Editing a minibinder against a DUF3617 family protein

The starting design is a 63-residue minibinder of three helices, lying across the strands of a DUF3617 family protein from Sphingomonadales. All structures and binding effects described here are computed, not measured.

Target: MMKTTAFLAAIVAATTATAATAQTFTFQSMANSPAMAMSNKAPDGRTYGAAAFSGSGETSWADGKKSKYTFKCITMSQPPHDSIFMSHMMCDVAASDGNFFVTFGCNNMSADEQGCVGGLAGTSGVYAGKSGGLTSHGKGAASNGTGQWND

Starting binder: GRDAELAAYRRFAERMNEEELEQDIGILKVNLKPARKHSPAKAELFAEMIRLAEEQLERVRRR

This is the structural model for those sequences.
Amino acid sequence: MMKTTAFLAAIVAATTATAATAQTFTFQSMANSPAMAMSNKAPDGRTYGAAAFSGSGETSWADGKKSKYTFKCITMSQPPHDSIFMSHMMCDVAASDGNFFVTFGCNNMSADEQGCVGGLAGTSGVYAGKSGGLTSHGKGAASNGTGQWND
Amino acid sequence: GRDAELAAYRRFAERMNEEELEQDIGILKVNLKPARKHSPAKAELFAEMIRLAEEQLERVRRR
Repeated sequence: MMKTTAFLAAIVAATTATAATAQTFTFQSMANSPAMAMSNKAPDGRTYGAAAFSGSGETSWADGKKSKYTFKCITMSQPPHDSIFMSHMMCDVAASDGNFFVTFGCNNMSADEQGCVGGLAGTSGVYAGKSGGLTSHGKGAASNGTGQWND
Repeated sequence: GRDAELAAYRRFAERMNEEELEQDIGILKVNLKPARKHSPAKAELFAEMIRLAEEQLERVRRR
């Protein structure tokens, strides 16, 4: 007659609810020559116009991961009396891990530099249903900035 | 809302380095001036974001 004494091992499973934290990133982009551009100079000395262009870039995440992307954008100037911003840009972004849309408002930081603030709306993949914000510094065809995804 | 947006920006700014903070402050400042003329609510948001970024920049520079 053998009785096996069962050892009660109390494993405390710590269920940690992972708090939703903003996924922060930096990015660098390069634009191709515009597929379409128009411009005209008004009597007030400002150039008004619009453009459609594409390009590519890379996102660097706070956890060290990198994602490559391509984009297609449209941009247009705004009359000064109607807007905070001198121009707006809308971009459709395709990344290896999903798609998202960006909208920007921009003003000049200097003669050849723009400072933009924008919003993010995820459309597919890891971005689906998420929103966020970003800033972008542009000079010529190059841009760089920082941002975060919420939710 | 505005409070949630500022809370998110505070957490984000705490992760920025000096160069990123300087760039963000510059971008926000060029957008603040026209916002004061056209949207007081947005101007307040940009001004608060600038304040948060400048506080963090001072902390980073003191190290």

The binder's second helix makes most of the contacts. Its Asp24 and Asn31 hydrogen-bond to the sheet, with Ile27 packed between them, and its far end meets a target loop around Ile84. From the first helix, Phe12 rests on the sheet's other side. Each design edits the baseline, the best binder so far.

The first design puts tyrosine in place of Ile27, which packs against the target's Met109, Gly115, Cys116 and Thr135 through His137. Predicted binding falls far below the baseline, and no reliable pose emerges. The helix lies close over a target glycine here, so there is probably no room for a ring.

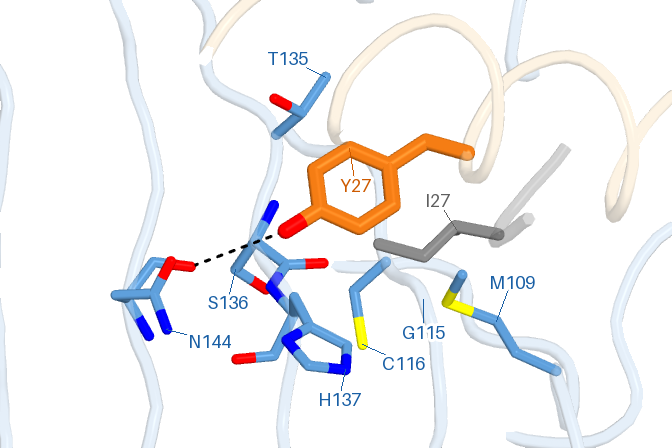
Tyrosine in place of Ile27 near the target's Met109, Gly115 and His137, with the old side chain gray, the new one orange and target residues blue. In every panel, a dashed line is a polar contact in that particular model; a bond that most other predictions lack is treated as absent in the text.

Next come isoleucine in place of Arg15, tryptophan in place of Gly26 and tryptophan in place of Ser39. Arg15 grazes the target's Thr24 and Ala62, Gly26 grazes its Met109, and Ser39 packs on its Ile84. Predicted affinity stands below the baseline's. The binder cannot be placed with confidence; two bulky rings may crowd the interface, though no edit is tested alone.

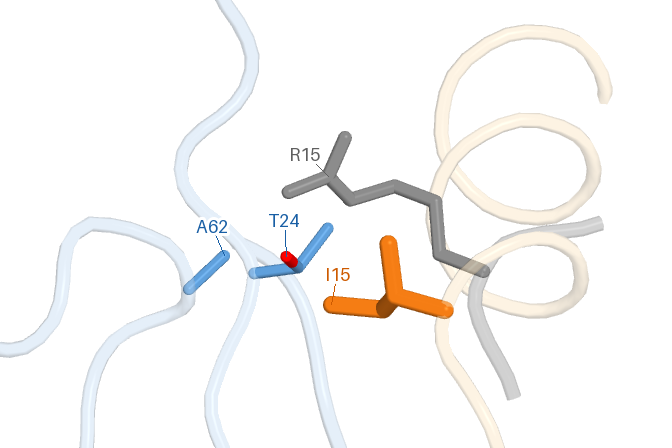
Isoleucine in place of Arg15, with the target's Thr24 and Ala62.

Another design has asparagine in place of Asp24, methionine in place of Leu28 and lysine in place of Ala35. Asp24 hydrogen-bonds to the target's Thr135 and Thr146, while the other two brush its Val117 and Ile84, respectively. This binder is predicted to underperform the baseline, and its position is uncertain. One possible reason is that a neutral amide accepts hydrogen bonds from threonine less well than a carboxylate.

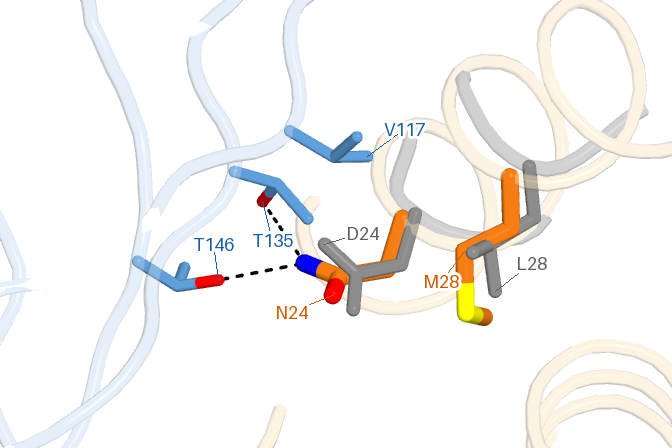
Asparagine in place of Asp24 and methionine in place of Leu28, with the target's Val117, Thr135 and Thr146.

Now we have alanine in place of Gly26, histidine in place of Asn31 and leucine in place of Lys42. On the target, Gly26 skims Met109, Lys42 packs on Ile84, and Asn31 touches Phe85 while hydrogen-bonding to Asn107 and the Gly115 backbone. Predicted affinity increases, and all three edits enter the baseline. His31 keeps both hydrogen bonds and adds packing on the target's Cys106 and Asn107, whereas Ala26 and Leu42 make only slight contact. The histidine may fill its site better, and alanine may steady the helix, but their contributions cannot be separated.

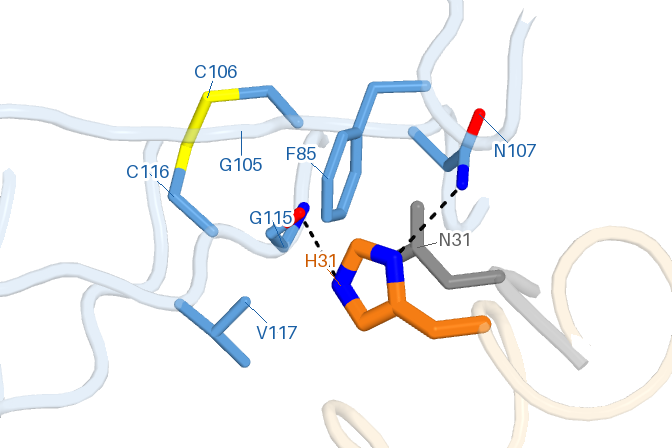
Histidine in place of Asn31, with the target's Phe85, Cys106, Asn107 and Gly115.

The next design carries glutamine in place of Arg15, serine in place of Asp24 and glutamate in place of Val30. Arg15 brushes the target's Thr24, Asp24 hydrogen-bonds to its Thr135, and Val30 packs on its Asn107 and Met109. This binder is expected to engage the target far less tightly than the baseline, and it finds no settled pose. Serine may fall short of the threonine, and a charge probably sits poorly against methionine.

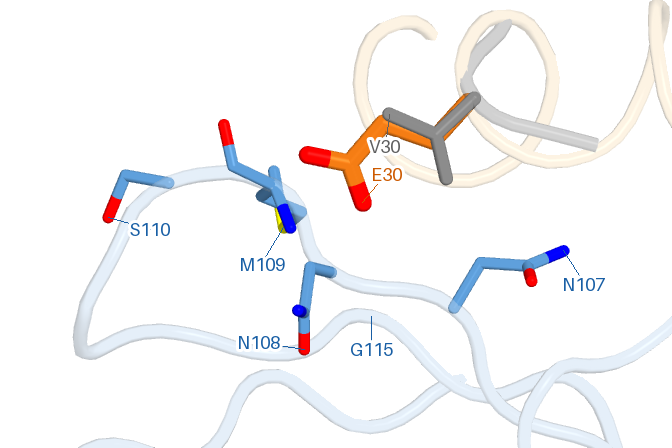
Glutamate in place of Val30, laid onto the earlier design's pose, with the target's Asn107 and Met109.

A single edit follows, threonine in place of Tyr9, which has no consistent contact with the target. Predicted binding remains comparable, and the baseline keeps its tyrosine. The threonine only grazes the target's Thr15, so this position probably contributes little.

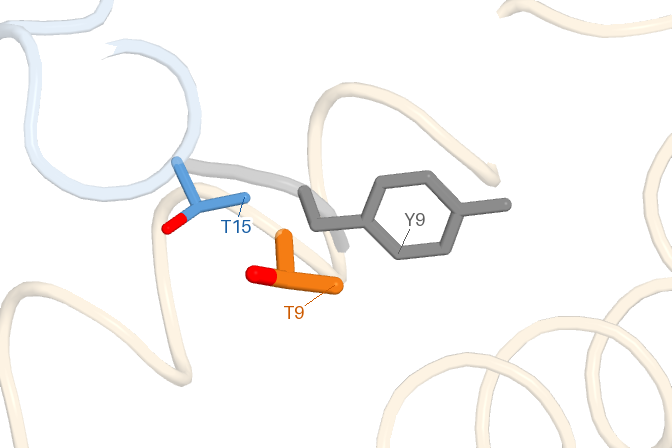
Threonine in place of Tyr9, with the target's Thr15.

Also on the first helix, we have leucine in place of Phe12, whose ring packs on the target's Thr24, Thr146, Gly147 and Gln148. The computed result is a large gain in binding, and this becomes the baseline. Leucine keeps those contacts except Thr146, and the binder's Arg15 now packs on the target's Thr24. A more flexible side chain may let the helix seat better on this largely polar patch than a rigid ring does.

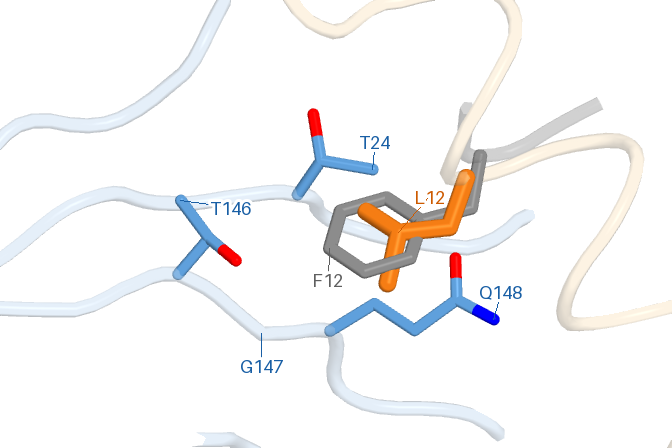
Leucine in place of Phe12, with the target's Thr24, Thr146, Gly147 and Gln148.

Then come isoleucine in place of Ala8, leucine in place of Met16 and leucine in place of Ala35. Ala8 makes a backbone hydrogen bond with the target's Gln148, while Met16 and Ala35 lightly touch its Thr146 and Ile84. Predicted affinity stands far below the baseline's. Each new side chain packs on its old neighbor, but the pose shifts, and the binder's His38 loses a hydrogen bond to the target loop while its Leu42 leaves that loop. The added bulk probably levers the binder out of position.

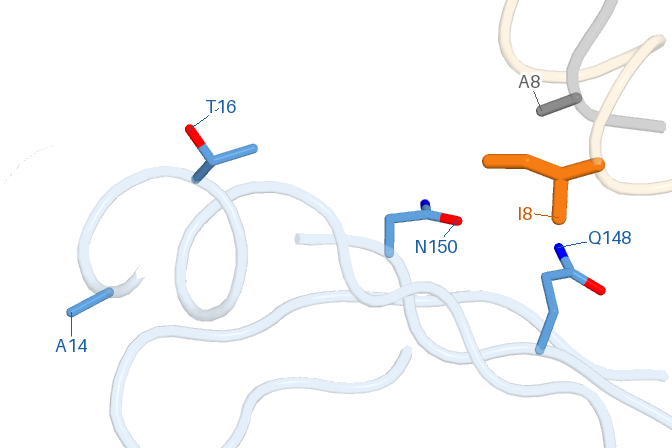
Isoleucine in place of Ala8, with the target's Gln148 and Asn150.

Another combination is isoleucine in place of Arg15, aspartate in place of Glu20 and arginine in place of Pro34. Arg15 hydrogen-bonds to the target's Thr24, Glu20 packs on its Thr146, and Pro34 on its Ile84. In the prediction, this binder underperforms the baseline. Ile15 and Asp20 keep their packing, but the bond to Thr24 goes. Arg34 hydrogen-bonds to the target's Asn107 and the backbone of Ser83 and Ile84, yet comes close to the target's Arg46. That repulsion and the lost bond may outweigh the new contacts.

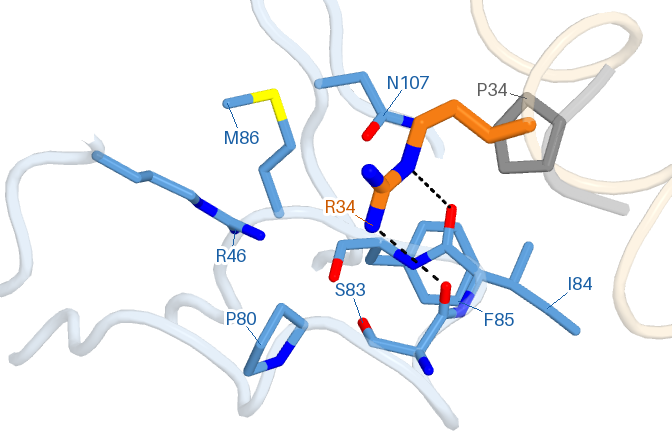
Arginine in place of Pro34, with the target's Arg46, Ser83, Ile84 and Asn107.

Next are valine in place of Glu5, tyrosine in place of His38 and phenylalanine in place of Leu42. Glu5 grazes the target's Ala9, His38 lies along its Asp82 through Ile84 and bonds to the Ser83 backbone, and Leu42 packs on Ile84. Predicted affinity decreases sharply. Val5 makes no lasting contact, Tyr38 bonds instead to the backbone of the target's Pro80 and His81, and Phe42 stays on Ile84. These contacts do not explain so large a loss.

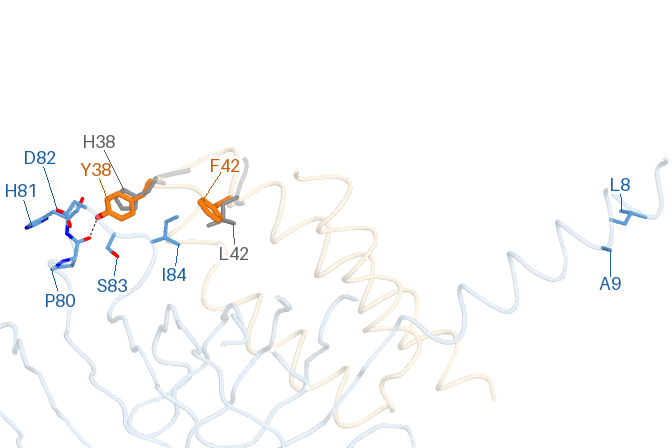
Tyrosine in place of His38 and phenylalanine in place of Leu42, with the target's Pro80 through Ile84.

Back at the center, we have serine in place of Ile27, which covers the target's Met109, Gly115 and Thr135 through His137. The binder is predicted to engage far less tightly than the baseline, with no dependable pose. Serine probably leaves a gap; taken with the tyrosine result, this suggests a site that needs a nonpolar side chain of closely matched size.

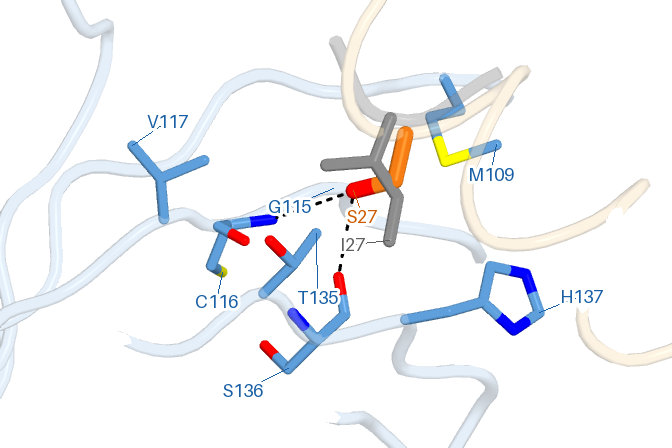
Serine in place of Ile27, with the target's Met109, Gly115, Thr135 and His137.

The next design has glutamine in place of Glu5, phenylalanine in place of Val30 and methionine in place of Phe46. Val30 packs on the target's Asn107 and Met109, while Glu5 and Phe46 just reach its Ala9 and Val117. Computed binding deteriorates badly, and the placement becomes uncertain. Phenylalanine, like glutamate earlier, may be too long for position 30, though both came with other edits.

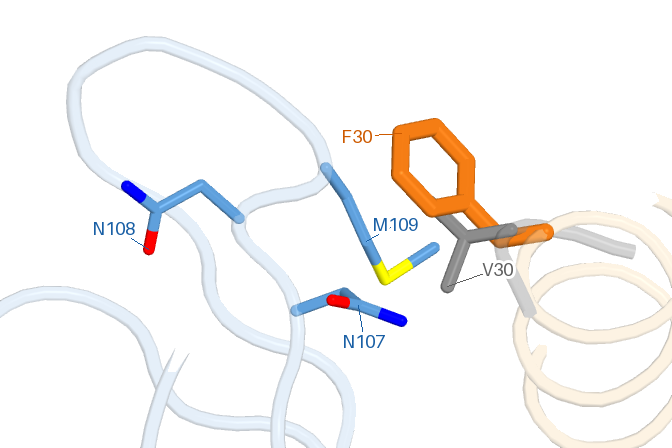
Phenylalanine in place of Val30, with the target's Asn107, Asn108 and Met109.

Now come phenylalanine in place of Leu12, valine in place of Ile27 and phenylalanine in place of His31. On the target, Leu12 packs on Thr24, Gly147 and Gln148, Ile27 covers the patch around Gly115, and His31 bonds to Asn107 and the Gly115 backbone. The predicted result is a large loss, without a credible pose. Returning to Phe12 undoes an earlier gain, and Phe31 cannot make histidine's hydrogen bonds, so both probably contribute.

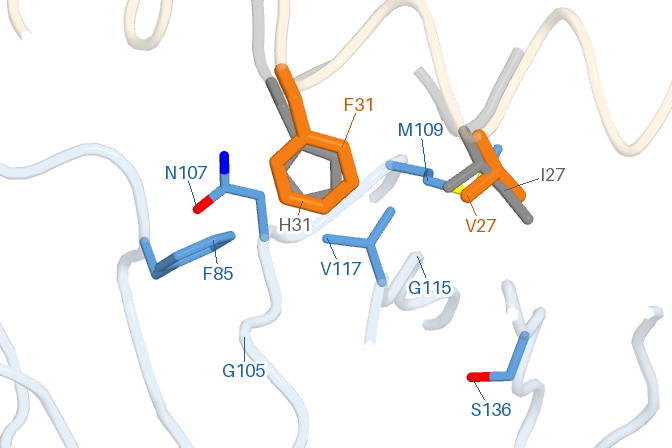
Phenylalanine in place of His31 and valine in place of Ile27, with the target's Phe85, Asn107, Met109 and Gly115.

Another design takes valine in place of Ala4, leucine in place of Ala35 and tryptophan in place of Phe46. Ala4 has no steady partner, and the other two brush the target's Ile84 and Val117. Predicted affinity stands far below the baseline's. All three now touch the target's N-terminal segment, at Thr16, Leu8 and Val12 respectively, while the binder's Leu12, Asp24 and Leu42 each lose packing. The extra hydrophobic surface seems to attract that segment at the main interface's expense.

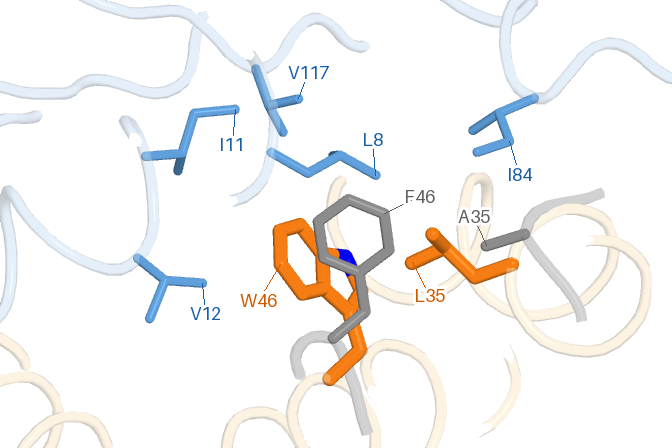
Tryptophan in place of Phe46 and leucine in place of Ala35, with the target's Leu8, Val12, Ile84 and Val117.

Then we have arginine in place of Leu12, serine in place of Pro34 and lysine in place of His38. Leu12 sits on the target's Thr24, Gly147 and Gln148; Pro34 and His38 both touch its Ile84, and His38 bonds to the Ser83 backbone. This binder is predicted to outbind the baseline, and all three edits are kept. Arg12 retains leucine's packing and adds hydrogen bonds to the target's Thr135, Thr146, Gln148 and Gly133 backbone. Ser34 and Lys38 bond to the backbone of the target's Ile84 and Pro80, respectively. Flexible arginine plausibly suits this polar patch, and removing proline may relax the helix, but the gain belongs to the trio.

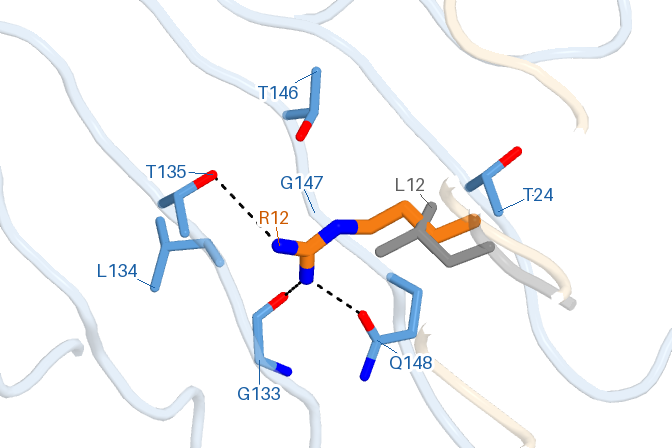
Arginine in place of Leu12, with the target's Gly133, Thr135, Thr146 and Gln148.

The next edits are tyrosine in place of Glu20, valine in place of Ile27 and methionine in place of Leu42. On the target, Glu20 touches Thr146, Ile27 touches Met109, Gly115 and His137, and Leu42 touches Ile84. Predicted affinity decreases. Tyr20 spreads onto the target's Thr26 and Gly145, and Met42 stays on Ile84, but Val27 no longer reaches His137. The binder's Arg12 also loses the target's Thr24 and Gly133, while gaining a bond to the Thr146 backbone. An underfilled center and a disturbed arginine may account for the loss.

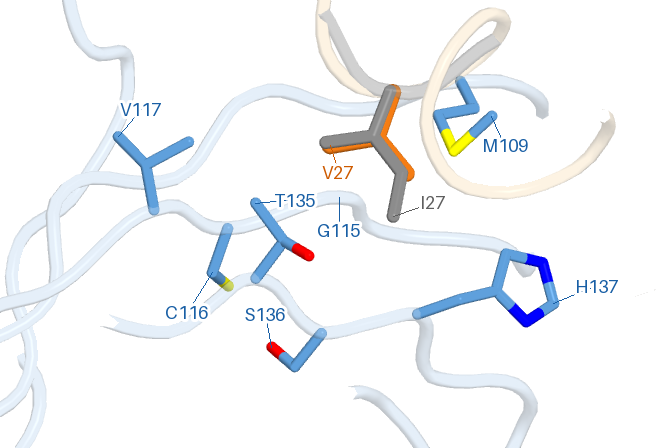
Valine in place of Ile27, with the target's Met109, Gly115 and His137.

The best design overall therefore carries Arg12, Ala26, His31, Ser34, Lys38 and Leu42. It is predicted to bind far better than the starting design, with a confidently modelled interface.

Final binder: GRDAELAAYRRRAERMNEEELEQDIAILKVHLKSARKKSPALAELFAEMIRLAEEQLERVRRR

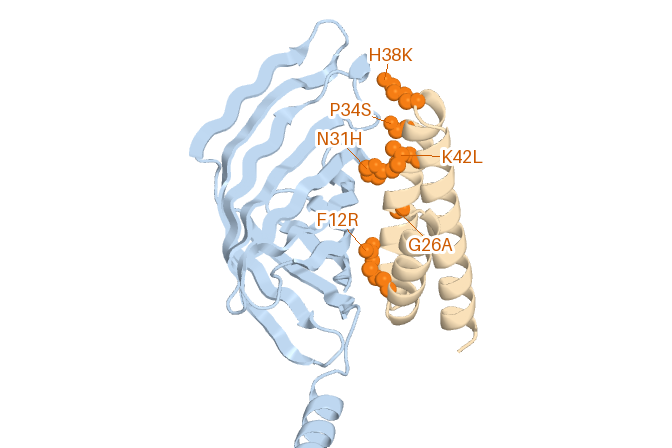
The whole final complex, with the target pale blue, the binder pale orange and side chains that differ from the start as orange spheres.

The predictions favor a snug nonpolar center flanked by hydrogen bonds. On the binder, that means isoleucine at 27 over the target's Met109 and Gly115, a compact valine at 30, aspartate at 24 for the target's Thr135, and histidine at 31 for its Asn107 and Gly115 backbone. Binder position 12 prefers a flexible side chain to a ring: leucine gives a large predicted gain alone, and the best design uses arginine to reach the surrounding polar groups. At the target's Ile84 loop, the favored arrangement pairs backbone hydrogen bonds from Ser34 and Lys38 with modest packing from Ala35 and Leu42.

The predictions most clearly discourage a ring or a small polar residue at binder position 27. With less certainty, since these edits came in groups, they argue against replacing the binder's Arg15 or Asp24, enlarging its positions 30 or 35, bringing positive charge near the target's Arg46, and adding hydrophobic bulk at the rim, where extra contacts repeatedly accompany weaker predicted binding.